# Side-chain swaps in a nanobody against an Imm33 domain protein

A phenylalanine on a strand of the target lies where two loops of the starting nanobody meet, touched by both CDR1 and CDR3. The target is an Imm33 domain-containing immunity protein from Ferrimonadaceae, and the sequence may represent just one domain. All structures and binding effects here are model predictions, so experiments could show something different.

Target sequence: MTDSQVTQGHRAEWLIVSQQVLDGALPGFVYRERPMGVGDSGWRVFSGEESGEYLAVPAHTQLLGCSELLARLPELAPQLVGPVGRVWERLDGRWTRVSDQGESE

Starting nanobody: QVQLVESGGGLVRPGGSLRLSCAASGSIKMIVYAGWYRQAPGKQRELVARISLFGFTEYADSVKGRFTISRDNAKNAVYLQMNSLKPEDTAVYYCNAFIRGDRVEDYWGQGTQVTVSS

This is the structural model for those sequences.
Amino acid sequence: MTDSQVTQGHRAEWLIVSQQVLDGALPGFVYRERPMGVGDSGWRVFSGEESGEYLAVPAHTQLLGCSELLARLPELAPQLVGPVGRVWERLDGRWTRVSDQGESE
Amino acid sequence: QVQLVESGGGLVRPGGSLRLSCAASGSIKMIVYAGWYRQAPGKQRELVARISLFGFTEYADSVKGRFTISRDNAKNAVYLQMNSLKPEDTAVYYCNAFIRGDRVEDYWGQGTQVTVSS
Repeated sequence: MTDSQVTQGHRAEWLIVSQQVLDGALPGFVYRERPMGVGDSGWRVFSGEESGEYLAVPAHTQLLGCSELLARLPELAPQLVGPVGRVWERLDGRWTRVSDQGESE
Repeated sequence: QVQLVESGGGLVRPGGSLRLSCAASGSIKMIVYAGWYRQAPGKQRELVARISLFGFTEYADSVKGRFTISRDNAKNAVYLQMNSLKPEDTAVYYCNAFIRGDRVEDYWGQGTQVTVSS
């Protein structure tokens, strides 16, 4: 495995993770959006059961280093790969890549 | 099934204001991100404004300082406040949203006409 393919988007970068995932819910919805600030990888890691109202409460999400999340959940490494617009859903226990979405052309 | 419904379009004089609303209905867990696009006759559809789940916004240069996008996650709604309207803002305005329900999908409204004319 080449270092450039796995780590290129994760070095010294942070992501947004929901408190449900940090509290032990299995990740089920992962996507990459345009970074909104310095150091933002654009990755968002959710259980998939969160509402927008839940996620709007600041205490219900955390900024976490990409390396730190992968240390806690190493099985997510394949999902934290890809361009802005990449979307993953867990369906029936399996990750499915949805078409890349939400990016301006 | 999810539907996006726009409202608030109409005729207004230059310098006037309109507020567009986009309401999502159906089986919705969240609106991940949403935006407004517009298309004038003979032109390509262009991004006007976009808002992320966490409230970060992006605007076309031509509307910065005049238009404001906002969202209400409890109501599953997205808004575009349009101030200091100009004739060149005349277009059909489309709501677009990336929505997680049973599956995550991209949705478009049918559009609402905005006409700015003296």

Numbering runs sequentially along each chain, without an antibody scheme. That phenylalanine is the target's F29, which joins I16, Y31, F46, L55 and V87 in offering nonpolar surface, bordered by the acidic E49 and E89 and the basic R34. Each design makes several swaps in the current lead, initially the starting nanobody, so explanations for individual swaps are inferences.

## F54→W, F98→M and R103→H

Should these swaps be adopted, the target is predicted to be held more weakly. In CDR2, F54 lies against the target's I16, F46 and T61; tryptophan gives up T61 while reaching R44 and the L55 backbone. In CDR3, M98 and H103 only graze the target, whereas their predecessors rested on its V87, Q101 and L91. The binder's K29 also loses its salt bridge to target E49. Looser packing probably outweighs the gains.

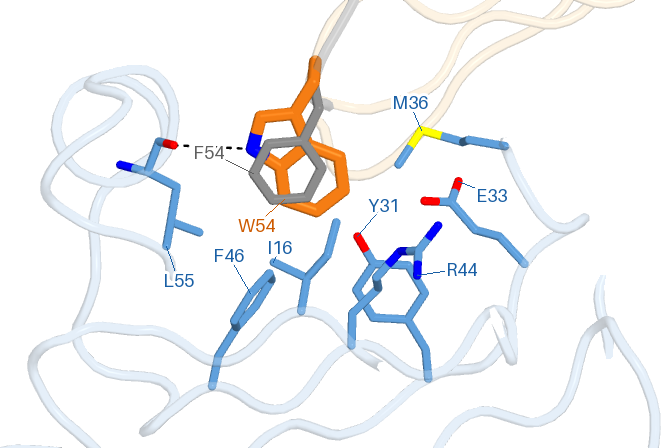
F54→W near the target's I16, R44 and F46, with the old side chain gray, the new one orange and target residues blue. Each close-up shows one of several predicted models, with close polar atoms joined by dashes; some don't hold up in repeat predictions, and the text doesn't count them.

## K29→N, R100→K and D106→N

Set against the current lead, this design comes out better in prediction. N29 in CDR1 trades a salt bridge with the target's E49 for a hydrogen bond to its backbone. In CDR3, K100 keeps the salt bridge to target E89, though not the bond to the G48 backbone. N106 settles against target Q101 and bonds to the D100 backbone, an approach perhaps eased by shedding negative charge. All three swaps are carried forward.

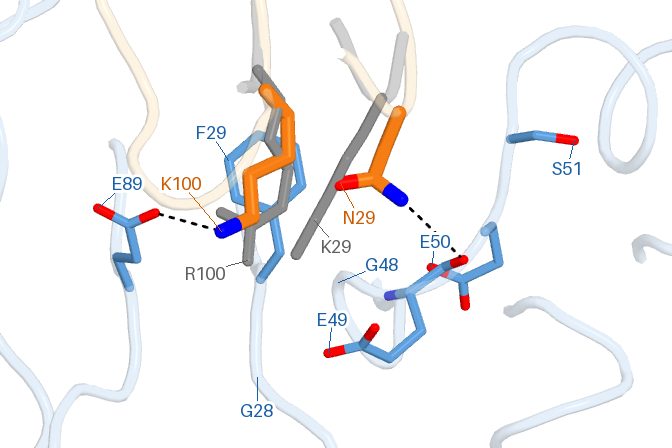
K29→N and R100→K with the target's F29, G48, E49 and E89.

## L53→R, K100→M and V104→I

The predicted effect of these swaps on binding is a large reduction, and the complex cannot be placed reliably. Arginine puts a charge where L53 of CDR2 met the target's nonpolar F46 and L55. Methionine cannot form the salt bridge to target E89, and isoleucine adds bulk beside target F29. Any of these could be responsible.

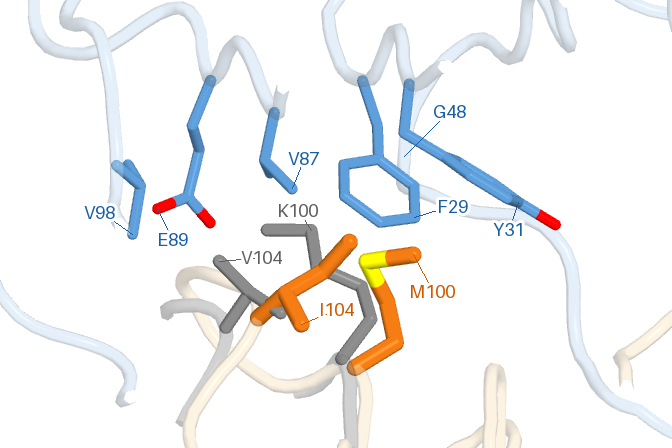
V104→I and K100→M, laid onto the earlier design's pose, near the target's F29, E89 and V98.

## Y33→W, R103→F and N106→V

With these swaps, the target is expected to be held about equally tightly, so the current lead stays. Position 33 in CDR1 is marginal with either ring. F103 forfeits arginine's salt bridge to target E89 and most of its contact with L91, while V106 still touches target Q101 without the backbone bond to D100. These polar contacts appear dispensable.

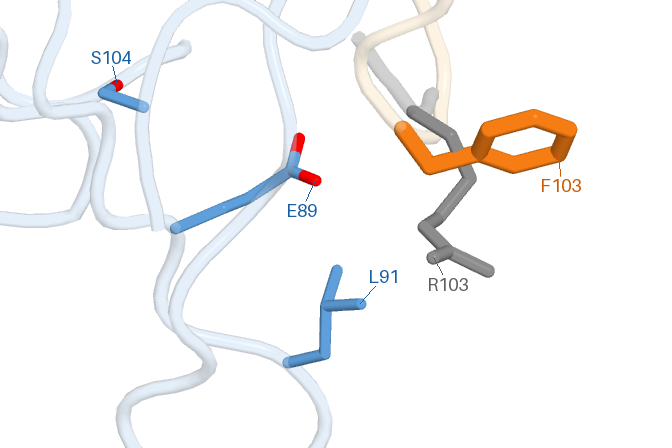
R103→F beside the target's E89, L91 and S104.

## F56→S, V104→A and E105→S

This design is predicted to outperform the current lead, and replaces it. S56 in CDR2 gives up the ring's contact with target R34. A104 touches less of the target but keeps its F29 contact and backbone bond to E89, while the binder's F98 now reaches target V98 and K100 lies against E89. A smaller residue may let CDR3 seat more closely. S105 makes no lasting contact, though it removes a negative charge near an acidic target.

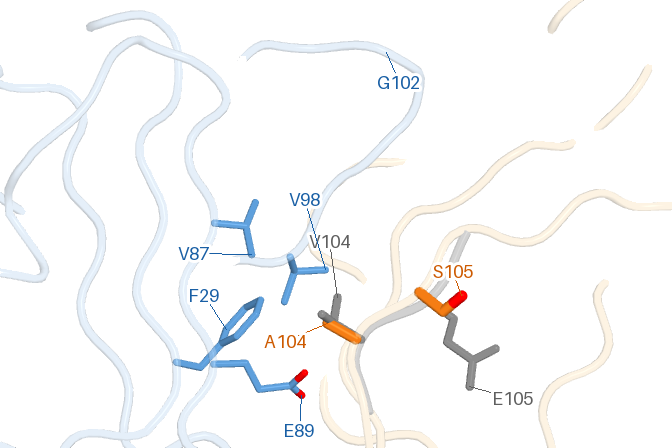
V104→A and E105→S with the target's F29, E89, V98 and G102.

## I28→V, N29→Y and Y33→N

Judged against the current lead, the computed effect of these CDR1 swaps is neutral, and none is kept. Positions 28 and 33 make little or no contact before or after. Y29 loses the hydrogen bond to the target's E49 backbone but still leans on that residue and preserves the main-chain bond to G52, which seems sufficient.

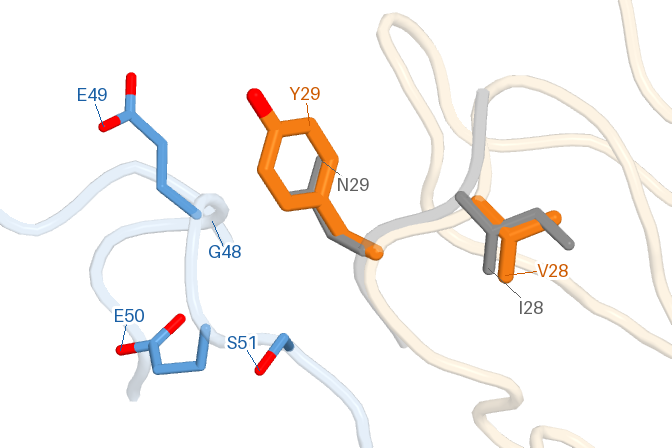
N29→Y and I28→V near the target's G48, E49, E50 and S51.

## N29→R, F98→Y and N106→D

Should these swaps be made, the predicted hold on the target weakens. R29 forms a salt bridge with target E49 in place of the backbone bond. Y98 keeps target V87 but loses V98, and D106 loses a hydrogen bond to target Q101. A hydroxyl on a nonpolar patch and a restored negative charge are plausible costs, which the salt bridge does not offset.

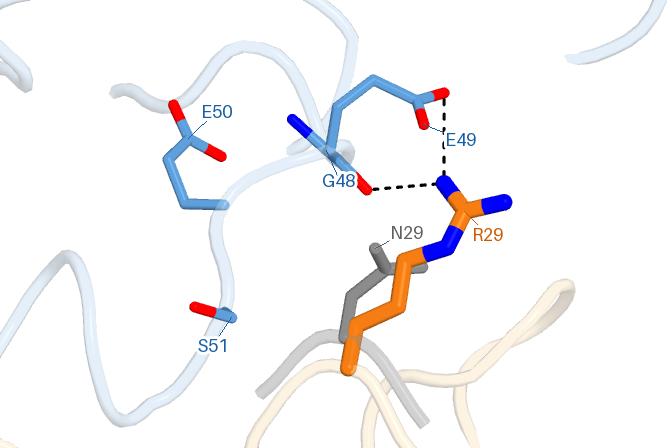
N29→R beside the target's E49 and E50.

## M30→F and S56→R

Compared with the current lead, this pair is modelled as better, and both swaps are kept. F30 in CDR1 meets the same target residues as methionine, F29, F46, E50 and L55, but a rigid ring may fill this largely nonpolar site more snugly. Where serine scarcely reached the target, R56 lies along its R34, despite the like charge, and bonds to the P35 backbone. The binder's N29 adds a bond to the target's E50 backbone.

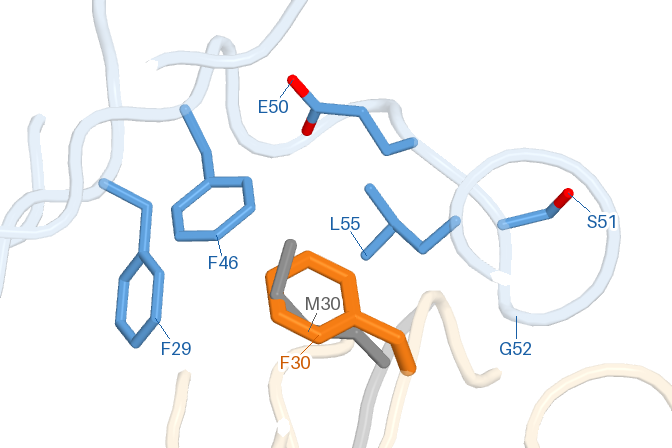
M30→F among the target's F29, F46, E50 and L55.

## N29→Y, Y33→N and R56→L

The predicted effect of these swaps is neutral, leaving the current lead in place. Y29 exchanges side-chain hydrogen bonds for packing on the target's E49 and E50, and N33 loses only a glancing contact. L56 still touches target R34 without bonding to P35, which suggests that neither arginine's charge nor its hydrogen bond is essential.

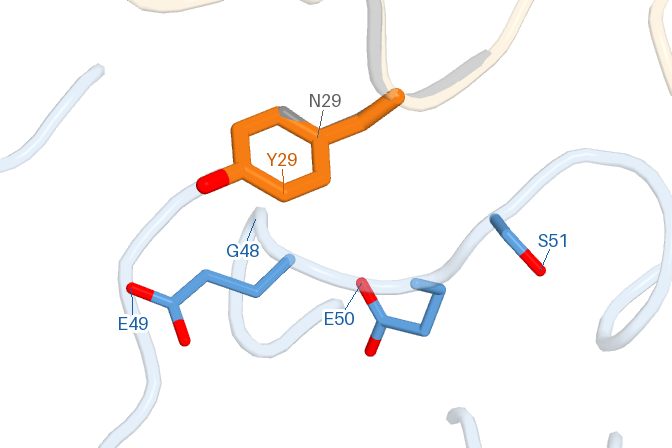
N29→Y alongside the target's E49, E50 and S51.

## F54→L and F98→L

If both rings give way to leucine, the target is expected to be held more weakly. F54 spans the target's I16, M36, R44, F46 and T61, whereas L54 reaches only I16. L98 keeps target V87 but loses V98. Leucine is hydrophobic too, so the shortfall probably lies in size and shape.

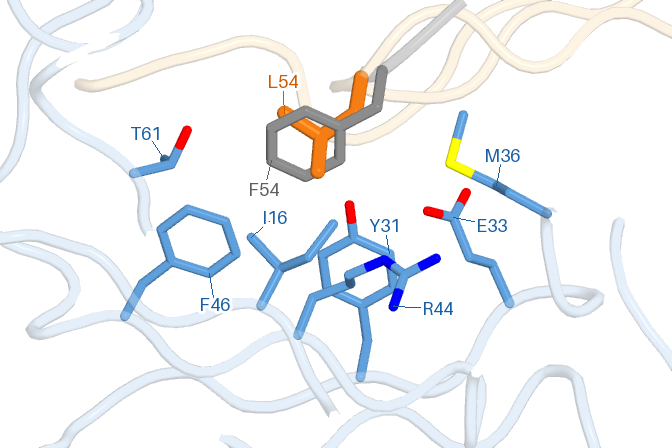
F54→L among the target's I16, M36, R44, F46 and T61.

## N29→Q and R56→G

This design falls below the current lead in predicted binding. The longer Q29 bonds to the target's G48 and E50 backbone instead of E49 and E50. G56 loses the contacts with target R34 and P35, and the binder's K100 no longer lies against E89. Since leucine is tolerated at 56, having no side chain, or a more flexible loop, may be the cost.

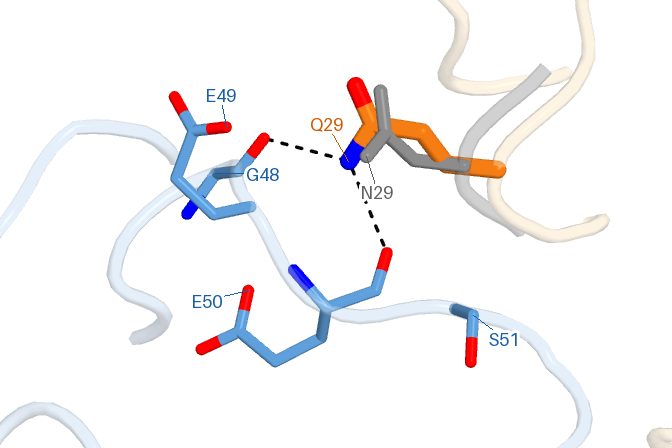
N29→Q near the target's G48, E49 and E50.

## S52→Y and F98→A

The computed effect of these swaps, relative to the current lead, is a reduction in binding. Y52 in CDR2 gains packing and a hydrogen bond with target E103, where serine only skimmed E33. A98, however, abandons the target's V87 and V98. New peripheral contacts apparently cannot replace that nonpolar cover.

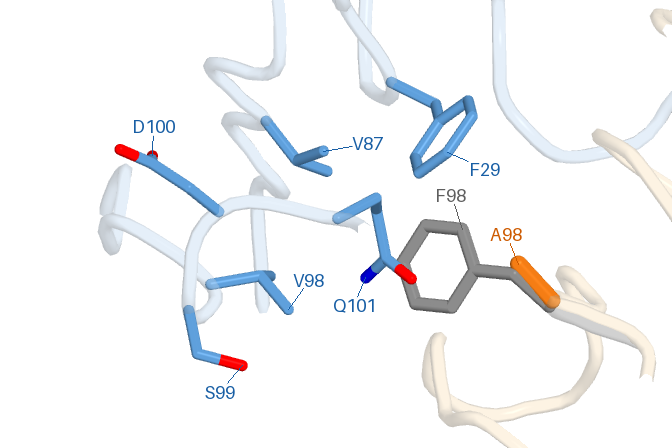
F98→A near the target's V87, V98 and Q101.

## L53→T, G101→P and D102→V

Should these swaps be adopted, the target is predicted to be held far more weakly. T53 leaves the target's F46 and L55 to hydrogen-bond with Y31 and E33, and CDR1 loses contacts with target E49 and E50. Positions 101 and 102 hardly touch the target either way, although proline could distort CDR3. Lost hydrophobic packing and altered loop shape are both credible causes.

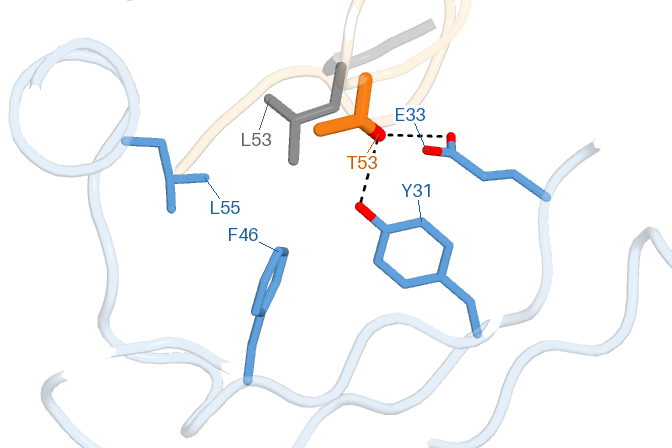
L53→T with the target's Y31, E33, F46 and L55.

## F30→G, Y33→W and K100→A

Measured against the current lead by prediction alone, this design is far worse, and no dependable binding arrangement emerges. Glycine removes the ring lying among the target's F29, F46 and L55, and alanine removes the salt bridge to its E89. W33 was tolerated earlier, which points to the other swaps without separating them.

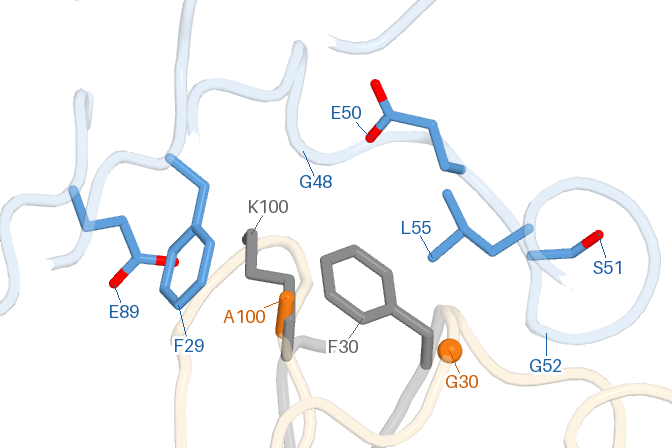
F30→G and K100→A with the target's F29, L55 and E89.

## R56→V and N106→Y

The expected effect of this pair on binding is neutral, and the current lead stands. V56 touches the target's M36 instead of R34 and P35, while Y106 only brushes the target's D100 to G102 loop, where asparagine rested on Q101. Both positions seem to accept varied side chains.

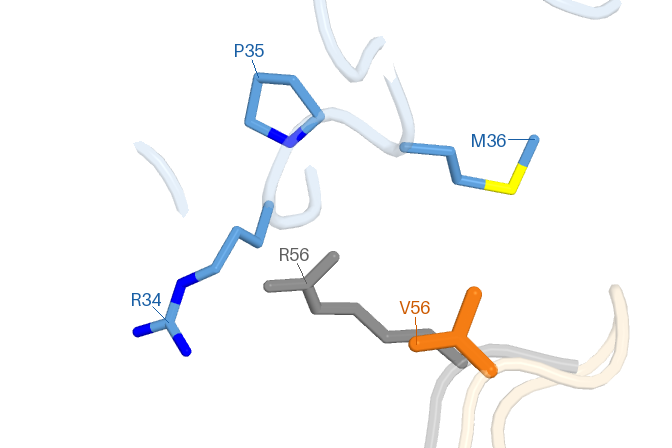
R56→V beside the target's R34, P35 and M36.

## N29→D, Y33→L and F98→L

With these swaps, the modelled grip on the target loosens. D29 keeps the main-chain bond to target G52 but loses E49 and E50, plausibly because a carboxylate cannot donate asparagine's hydrogen bonds and is repelled by these acids. L33 gains contact with target E103, but L98 loses target V98 and scarcely reaches V87.

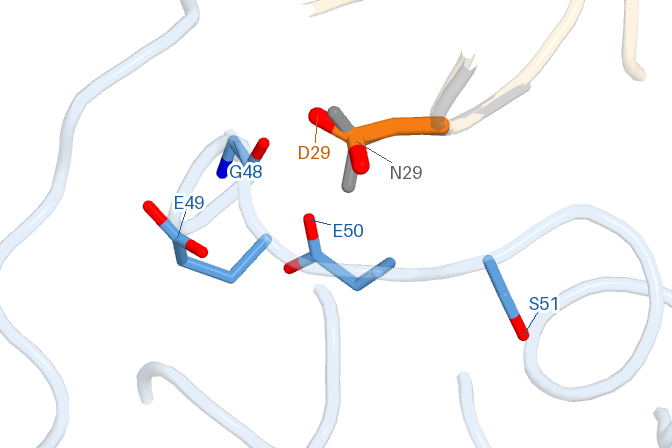
N29→D near the target's E49 and E50.

## N29→I, F30→Y and R56→Y

This design ranks far below the current lead in predicted binding. I29 loses all lasting contact, including the main-chain bond to target G52. Y30 shifts from the target's F29 and F46 toward S51 and G52, perhaps because its hydroxyl is hard to bury. Y56 engages target M36, but framework residue N73 loses target G52 and A56. CDR1 appears to have been displaced.

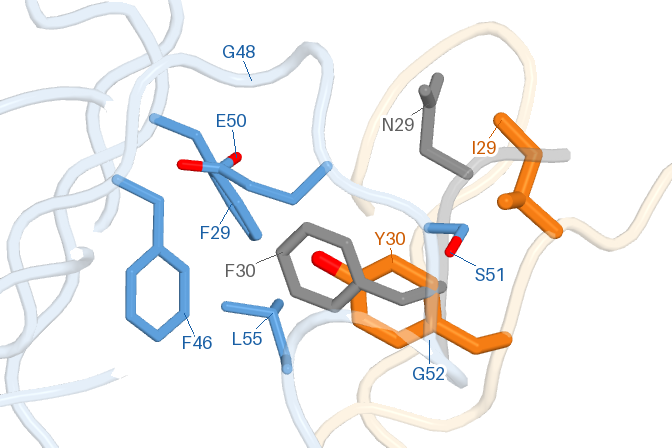
F30→Y and N29→I with the target's F29, F46, G52 and L55.

## What the target wants from a binder

The best design overall comes from M30→F and S56→R and is predicted to bind far better than the start, with a confidently modelled interface. In total it carries K29→N, M30→F, F56→R, R100→K, V104→A, E105→S and D106→N.

Its sequence: QVQLVESGGGLVRPGGSLRLSCAASGSINFIVYAGWYRQAPGKQRELVARISLFGRTEYADSVKGRFTISRDNAKNAVYLQMNSLKPEDTAVYYCNAFIKGDRASNYWGQGTQVTVSS

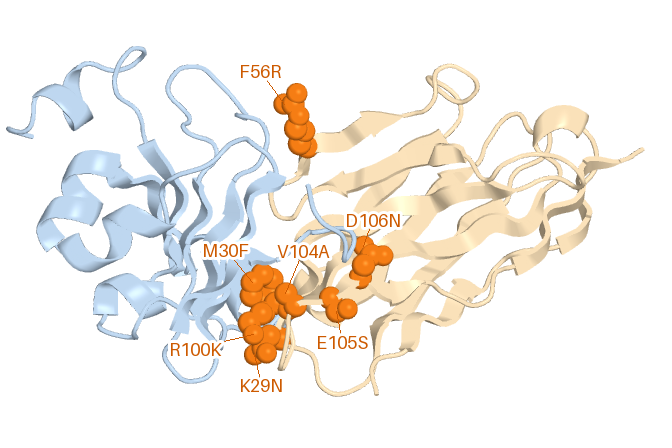
The whole final complex, with the target pale blue, the binder pale orange and side chains that differ from the start as orange spheres.

The predictions favor a hydrophobic core: the binder's F30, V32 and L53 over the target's F29, Y31, F46 and L55, its F54 across target I16 and F46, and its F98 on target V87 and V98. Every design replacing L53, F54 or F98 fares worse in prediction, though no swap is tested alone. Around this core they favor lysine at 100 to pair with target E89, a small residue at 104 with its backbone bond intact, and asparagine or tyrosine at 29, preserving the main-chain bond to target G52.

Binder positions 33, 56, 103 and 106 appear more permissive. The predictions argue against shrinking the core rings or adding hydroxyls to them, placing polar side chains at 53, removing the charge at 100, leaving glycine at 56, and putting acidic residues at 29 or 106, beside the target's own acidic loops.